# Side-chain replacements in a minibinder for the Tol-pal system-associated acyl-CoA thioesterase

The starting design is a 70-residue minibinder that cannot be placed with any confidence on its target, the Tol-pal system-associated acyl-CoA thioesterase from Pseudomonadota. All structures and binding effects here are computed, so experiments could show something different.

Target sequence: MKGESIFRVYYEDTDAGGIVYHANYLRFMERGRAEWLRSLGLDQNILKTDYSILFVVVKSEIYYKSPARLDDQIKVFTEVKQLKRASVIFAQRIENSLVELCMANNVVACVDSKSLVPKRIPDQLLGIFTNGD

Starting binder sequence: EDLEDAVDRALDENSDDEWVLVLEEEPDEDEAFRYISIEANGLLERGYVAVAIYDALERRLEIYARRRES

Computed backbone of the complex, before any changes:
Amino acid sequence: MKGESIFRVYYEDTDAGGIVYHANYLRFMERGRAEWLRSLGLDQNILKTDYSILFVVVKSEIYYKSPARLDDQIKVFTEVKQLKRASVIFAQRIENSLVELCMANNVVACVDSKSLVPKRIPDQLLGIFTNGD
Amino acid sequence: EDLEDAVDRALDENSDDEWVLVLEEEPDEDEAFRYISIEANGLLERGYVAVAIYDALERRLEIYARRRES
Repeated sequence: MKGESIFRVYYEDTDAGGIVYHANYLRFMERGRAEWLRSLGLDQNILKTDYSILFVVVKSEIYYKSPARLDDQIKVFTEVKQLKRASVIFAQRIENSLVELCMANNVVACVDSKSLVPKRIPDQLLGIFTNGD
Repeated sequence: EDLEDAVDRALDENSDDEWVLVLEEEPDEDEAFRYISIEANGLLERGYVAVAIYDALERRLEIYARRRES
């Protein structure tokens, strides 16, 4: 299942030269994943209260191609690349109106909400992630 | 010769399809974000593309660069 989210770049997102701090692409991608979960009827609170899990990013591989600038409208695309027993690999990319700004593979691990120890993704969620195509 | 000049020379001397390792550190998450923001920003401003790979479990950050494909 694919997700799209649209954001505006504000002054607080940029350095003195008006270019987005590259670490903020990770924050935009995190919002993209949150919106993807919400489109499936989920959020981090539901995961915590109903399933006793959290998803935490354990690895990010980000290809930076072009800078985003102040007042850009950017679109974040979010797609599950691989669904494993205890982790999800998201393929994400960010575009402005003209070009692709970056691509990323973000690995999130399923962990117990209290202990933060790795934990299998509940079967009910695996069904949602695969059937939400 | 500072690090940025050495990186520029290495990237100029290598083929367009070769990724050059430009930074390798063992940071925590906050340090990793600072390294990424500084190094990737500088590389893009100089006309390169960059890839940052941060593994939080291993506490390992690698940043690679190569020439931009047109």

Each round makes replacements in the running best, which begins as this starting binder.

## Round 1: L57->I

Predicted binding strength for the L57->I variant seems level with the starting design, which remains the running best. The replacement moves the branch point of a hydrophobic side chain in a binder loop. Neither version has a dependable placement on the target, so their contacts cannot be compared.

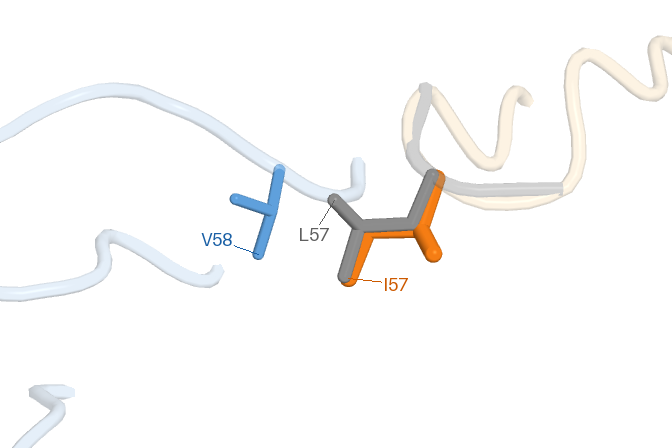
L57->I near target V58, with the old side chain in gray, the new one in orange and the target in blue. The close-ups each come from a single predicted structure, whose polar contacts are dashed; the discussion ignores those that don't recur across predictions.

## Round 2: S37->D and N41->H

Together, S37->D and N41->H seem to enhance predicted affinity, and this variant becomes the running best. Both positions lie in binder helix 2, and the binder now settles into a defined position. D37 rests against target Y21 and hydrogen bonds to the backbone of target H22 and A23, while H41 lies against target I19.

A carboxylate suits the exposed backbone NH groups at the start of a helix, so D37 plausibly acts as an anchor. Since the replacements arrive together, neither can take the credit alone.

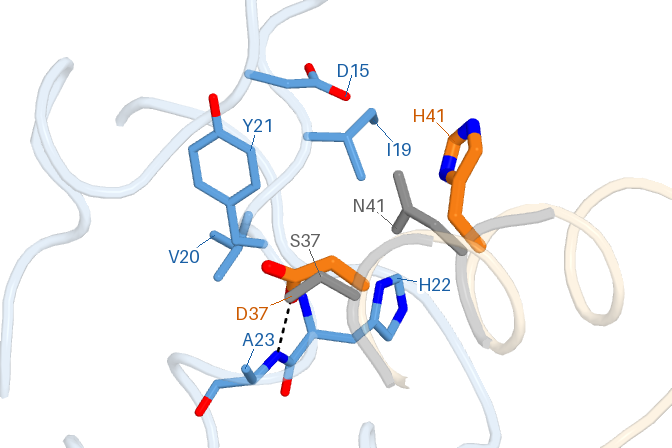
S37->D and N41->H with target D15, I19, V20, Y21, H22 and A23.

## Round 3: F33->E

F33->E leaves the binder's modelled hold on the target as it was. In helix 2, F33 contacts target A23, L26 and R27. Glutamate keeps A23, gives up L26 and forms a salt bridge with R27. The charge pairing may roughly repay the lost hydrophobic contact, and the running best keeps F33.

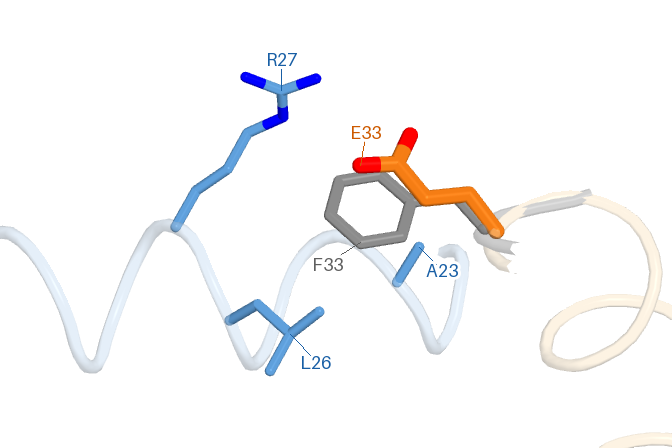
F33->E with target A23, L26 and R27.

## Round 4: A40->T and A52->W

With A40->T and A52->W, computed binding strength seems lower than for the running best. Beforehand, A40 in helix 2 sits against target H22 and Y64, and A52 in strand 2 pairs its backbone with target I62. Afterwards, the binder has no reliable placement. Tryptophan may be too bulky, threonine too polar, or both. Neither is kept.

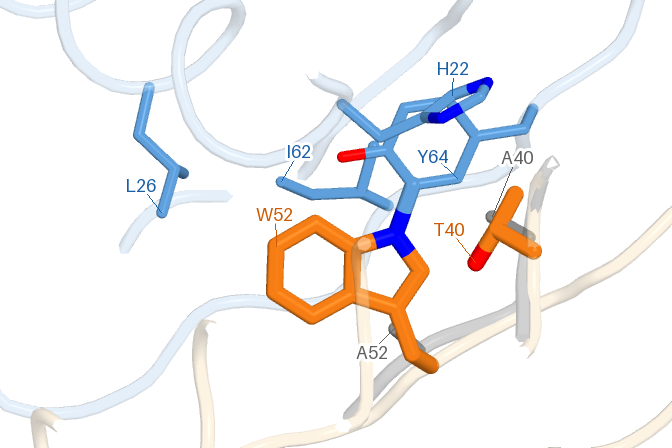
A40->T and A52->W with target H22, L26, I62 and Y64.

## Round 5: L57->D

L57->D seems to diminish predicted affinity, so leucine stays. Both residues touch target V58 from the binder loop, and the contacts alone do not explain the drop. One possibility is the cost of stripping water from a charged group beside a hydrophobic valine.

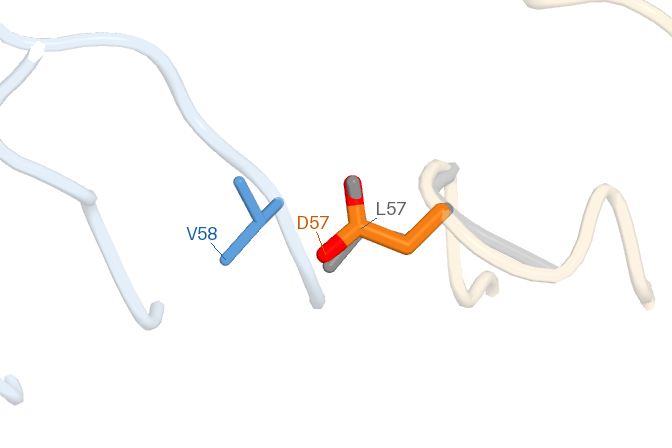
L57->D beside target V58.

## Round 6: V51->L

V51->L leaves the predicted hold on the target tighter, and it joins D37 and H41 in the running best. This strand 2 position lies against target Y63 before and after, while neighbouring binder A50 gains contact with target Y64. Leucine's extra reach probably fits the tyrosine ring better and may help seat the strand.

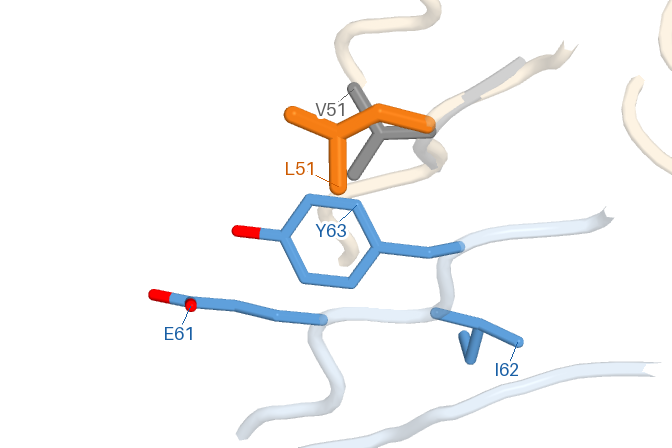
V51->L with target E61, I62 and Y63.

## Round 7: F33->Y and A50->F

Modelled binding strength for the variant with F33->Y and A50->F seems lower than for the running best, and both are dropped. Y33 meets target A23 and L26 just as phenylalanine does. In strand 2, F50 keeps alanine's backbone hydrogen bond and packing with target Y64, and also reaches target H22.

Binder V49 gains target K65, but helix 2 loses ground: A40 and L44 come off target Y64, and H41 leaves target I19. The new ring at 50 may displace the helix, though Y33 could contribute too.

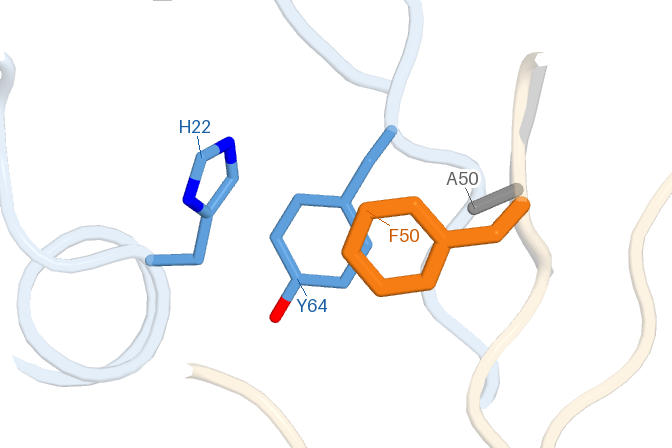
A50->F with target H22 and Y64.

## Round 8: A40->V

A40->V seems to enhance computed affinity and is carried into the running best. Like alanine, valine sits against target H22 and Y64, and its added methyl groups probably fill spare room beside those rings. Nearby, binder I36 gains target A23 and binder A52 gains target Y64, while binder A50 gives up its packing against that tyrosine.

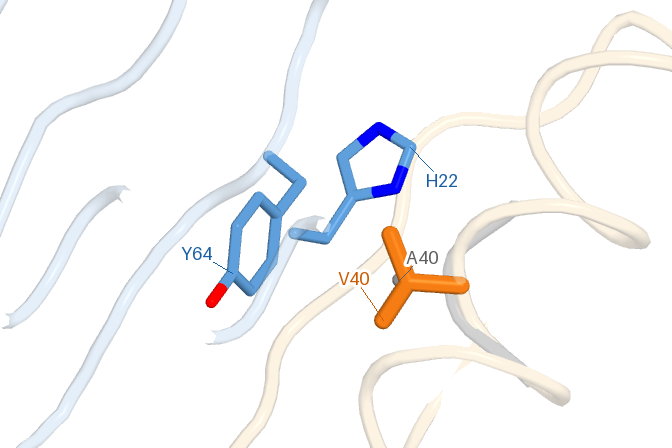
A40->V with target H22 and Y64.

## Round 9: V40->M and I53->R

V40->M with I53->R leaves the modelled hold far looser than that of the running best, so neither is kept. M40 still meets target H22 and Y64. In strand 2, R53 retains isoleucine's contact with target E61 and adds a salt bridge to it.

However, binder I36 loses target A23 and binder A52 loses target Y64, the very contacts that came with V40. The longer methionine may prop the surfaces apart, although its effect cannot be separated from arginine's.

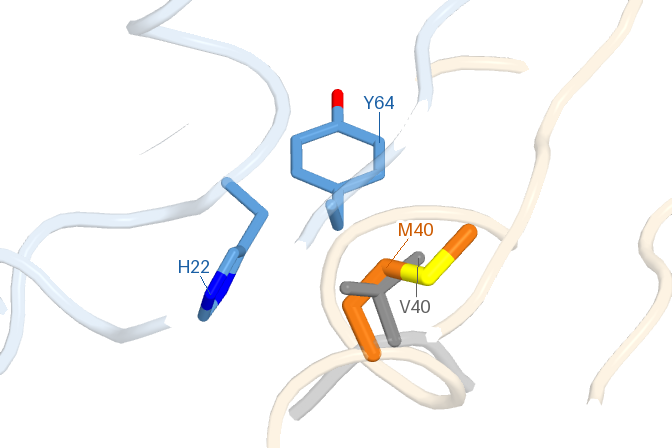
V40->M with target H22 and Y64.

## Round 10: A50->V and L57->Q

With A50->V and L57->Q, predicted binding strength seems level with the running best, which stays unchanged. V50 preserves the backbone hydrogen bond to target Y64, Q57 takes over leucine's contact with target V58, and binder H41 picks up target H22. Unless their effects cancel, a small branched residue at 50 and a neutral polar one at 57 both appear acceptable.

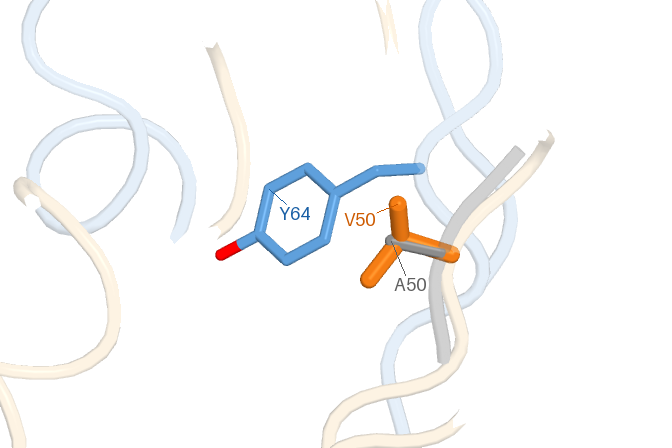
A50->V beside target Y64.

## Round 11: A50->L

A50->L seems to diminish modelled affinity, and alanine stays. Leucine keeps the backbone hydrogen bond with target Y64 and adds packing against the same residue. No lost contact accounts for the result, but leucine may need some strain to fit here. Touching more of the target does not guarantee a better design.

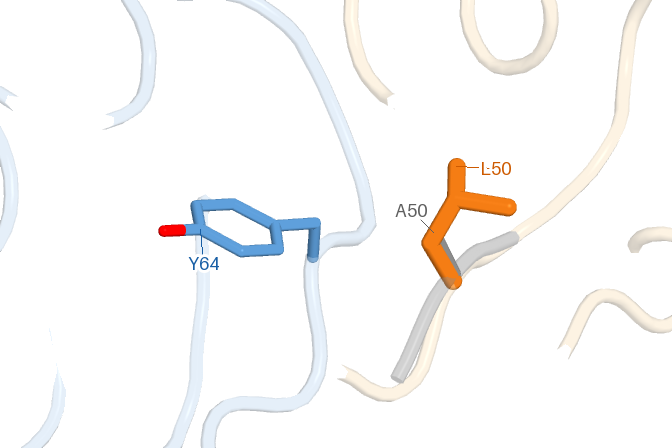
A50->L beside target Y64.

## Round 12: R68->K

R68->K leaves the computed hold about as it was, and the running best keeps arginine. From a loop near the binder's C terminus, R68 hydrogen bonds to the backbone of target K65, whereas lysine only grazes target K65 and S66. That bond appears to be worth little, perhaps because water readily substitutes for it.

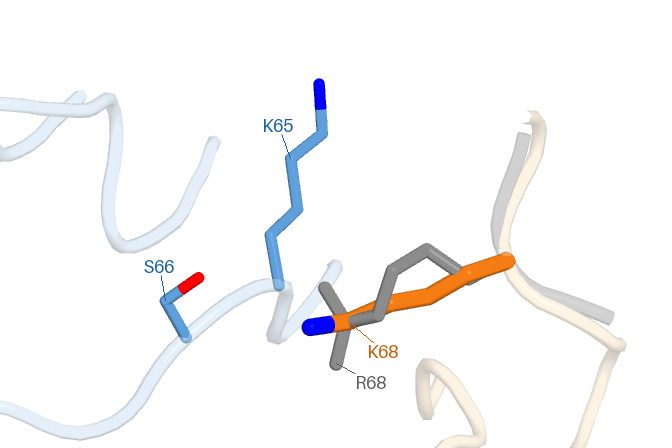
R68->K with target K65 and S66.

## Round 13: V40->T

Predicted binding strength for the V40->T variant seems lower than for the running best, so valine remains. Threonine still rests on target Y64 and trades packing against target H22 for a hydrogen bond. Meanwhile, binder I36 loses target H22 and A23, and binder A52 loses target Y64.

The two side chains have nearly the same shape, with a hydroxyl replacing a methyl. That suggests this spot prefers nonpolar surface even when a hydrogen bond is available.

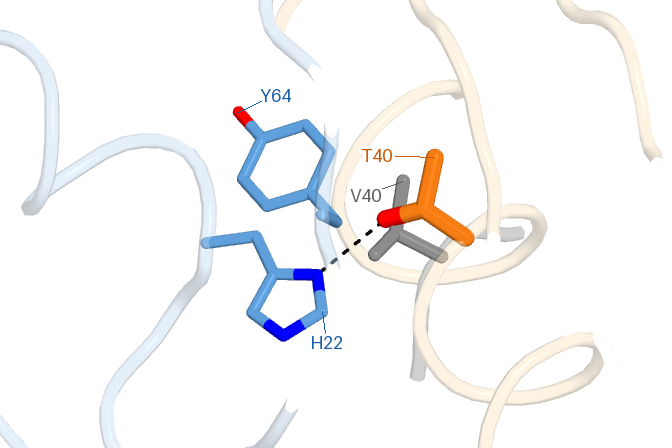
V40->T with target H22 and Y64.

## Round 14: L51->F and L57->I

Together, L51->F and L57->I seem to diminish computed affinity, and neither is carried forward. Where L51 meets only target Y63, F51 spreads over target E61, I62 and Y63. I57 keeps the contact with target V58, but binder A52 loses target Y64.

The larger ring may shift the strand. L57->I made no clear difference in round 1, but that binder had no settled placement, so phenylalanine is only the likelier cause.

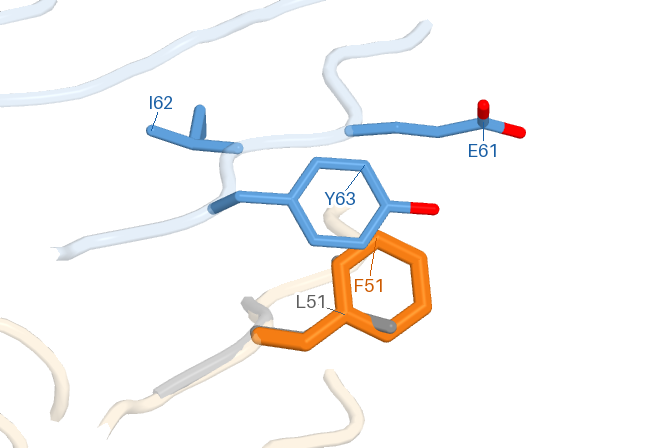
L51->F with target E61, I62 and Y63.

## Round 15: I36->L and A52->H

I36->L with A52->H leaves the predicted hold far looser, and the running best stands. In helix 2, I36 touches target H22, A23 and Y64, while leucine reaches only Y64. H52 retains alanine's backbone bond to target I62 and its contact with target Y64, and also presses against I62. Lost helix packing and crowding by the histidine ring are both plausible causes.

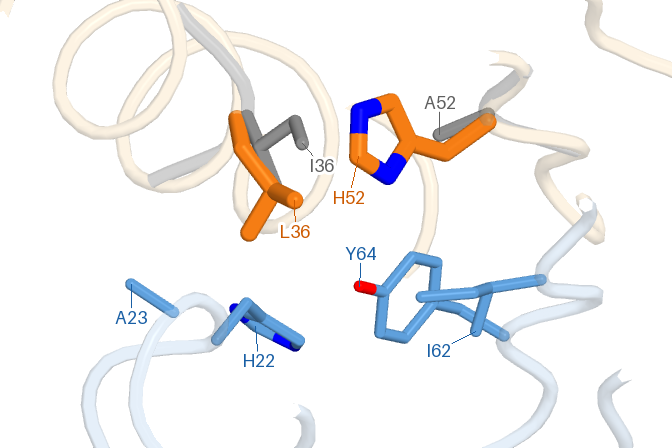
I36->L and A52->H with target H22, A23, I62 and Y64.

## Round 16: A50->Y

Computed binding strength for the A50->Y variant seems far lower than for the running best, so it is set aside. Tyrosine keeps the backbone bond to target Y64 and adds packing there. Binder H41 gains a hydrogen bond to target D15, and binder V49 meets target K65.

At the centre, though, binder I36 loses target A23 and binder A52 loses target Y64. A bulky residue at 50 probably tilts the binder off its central contacts.

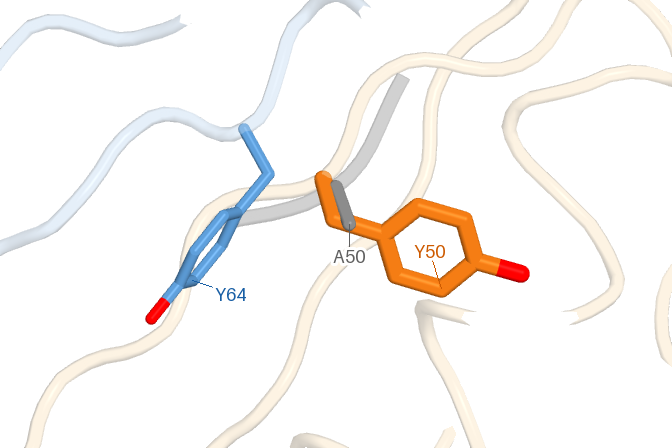
A50->Y beside target Y64.

## Round 17: A52->I

A52->I seems to diminish predicted affinity sharply, and alanine is retained. Isoleucine preserves the backbone bond to target I62 and the contact with target Y64, and extends to target H22.

Contacts along binder helix 2 shift: F33 and D37 make new ones with target H22, but F33 loses target L26, and I36 loses target A23 and Y64. Isoleucine likely takes up space the helix needs, which also fits the paired rounds with tryptophan and histidine at 52.

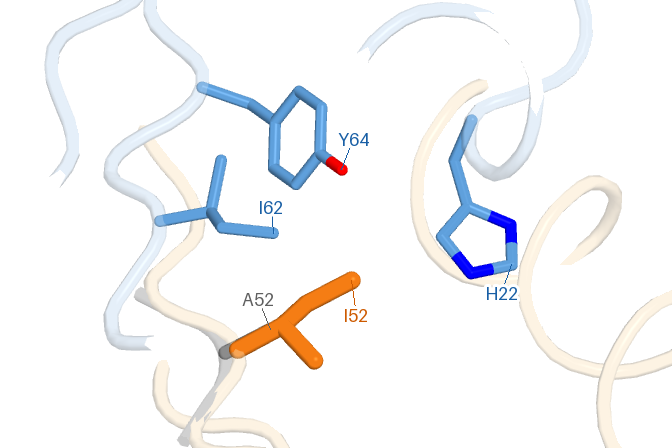
A52->I with target H22, I62 and Y64.

## Round 18: A50->G

A50->G leaves the modelled hold as it was, so the running best keeps alanine. Glycine makes the same backbone hydrogen bond with target Y64. Position 50 therefore appears to contribute mainly through its backbone, with the side chain mattering when it is large enough to get in the way.

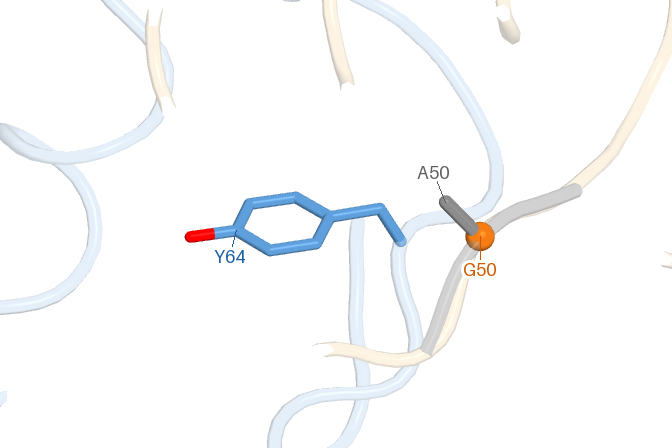
A50->G beside target Y64.

## The overall best: S37->D, A40->V, N41->H and V51->L

The best design is the one from round 8. It is predicted to bind far better than the starting design, and its interface is modelled with confidence.

Final binder sequence: EDLEDAVDRALDENSDDEWVLVLEEEPDEDEAFRYIDIEVHGLLERGYVALAIYDALERRLEIYARRRES

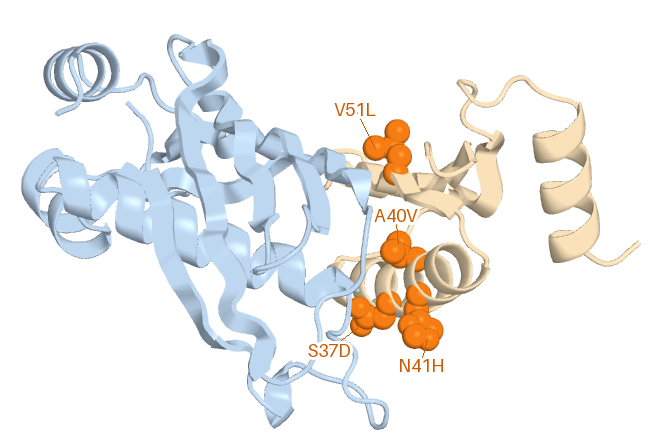
The whole final complex, with the target in pale blue, the binder in pale orange and the side chains from S37->D, A40->V, N41->H and V51->L as orange spheres.

## What this target wants from a binder

The predictions favor a binder that lays a strand along the target's strand and a helix over target H22 and Y64. Binder A50, A52, Y54 and A56 pair through their backbones with target Y64, I62, S60 and V58, respectively. Along that strand, leucine is favored at 51 against target Y63, which binder W19 also touches, and I53 rests on target E61.

On the helix, the favored combination is aspartate at 37, bonding to the backbone of target H22 and A23, with histidine at 41 against target I19. Binder I36, V40 and L44 supply hydrophobic packing around target H22 and Y64, and position 40 does best with the compact, nonpolar valine. Binder positions 33 and 68 look more forgiving, accepting glutamate and lysine, respectively.

Above all, the predictions favor keeping side chains small where the strand meets target Y64: alanine at binder 52, and nothing larger than valine at 50. They also argue against threonine at 40 and aspartate at 57. Leucine at 36, methionine at 40, phenylalanine at 51 and arginine at 53 are suspect, though each appears only in a pair. An extra contact is a poor trade when it disturbs the packing around target H22, A23 and Y64.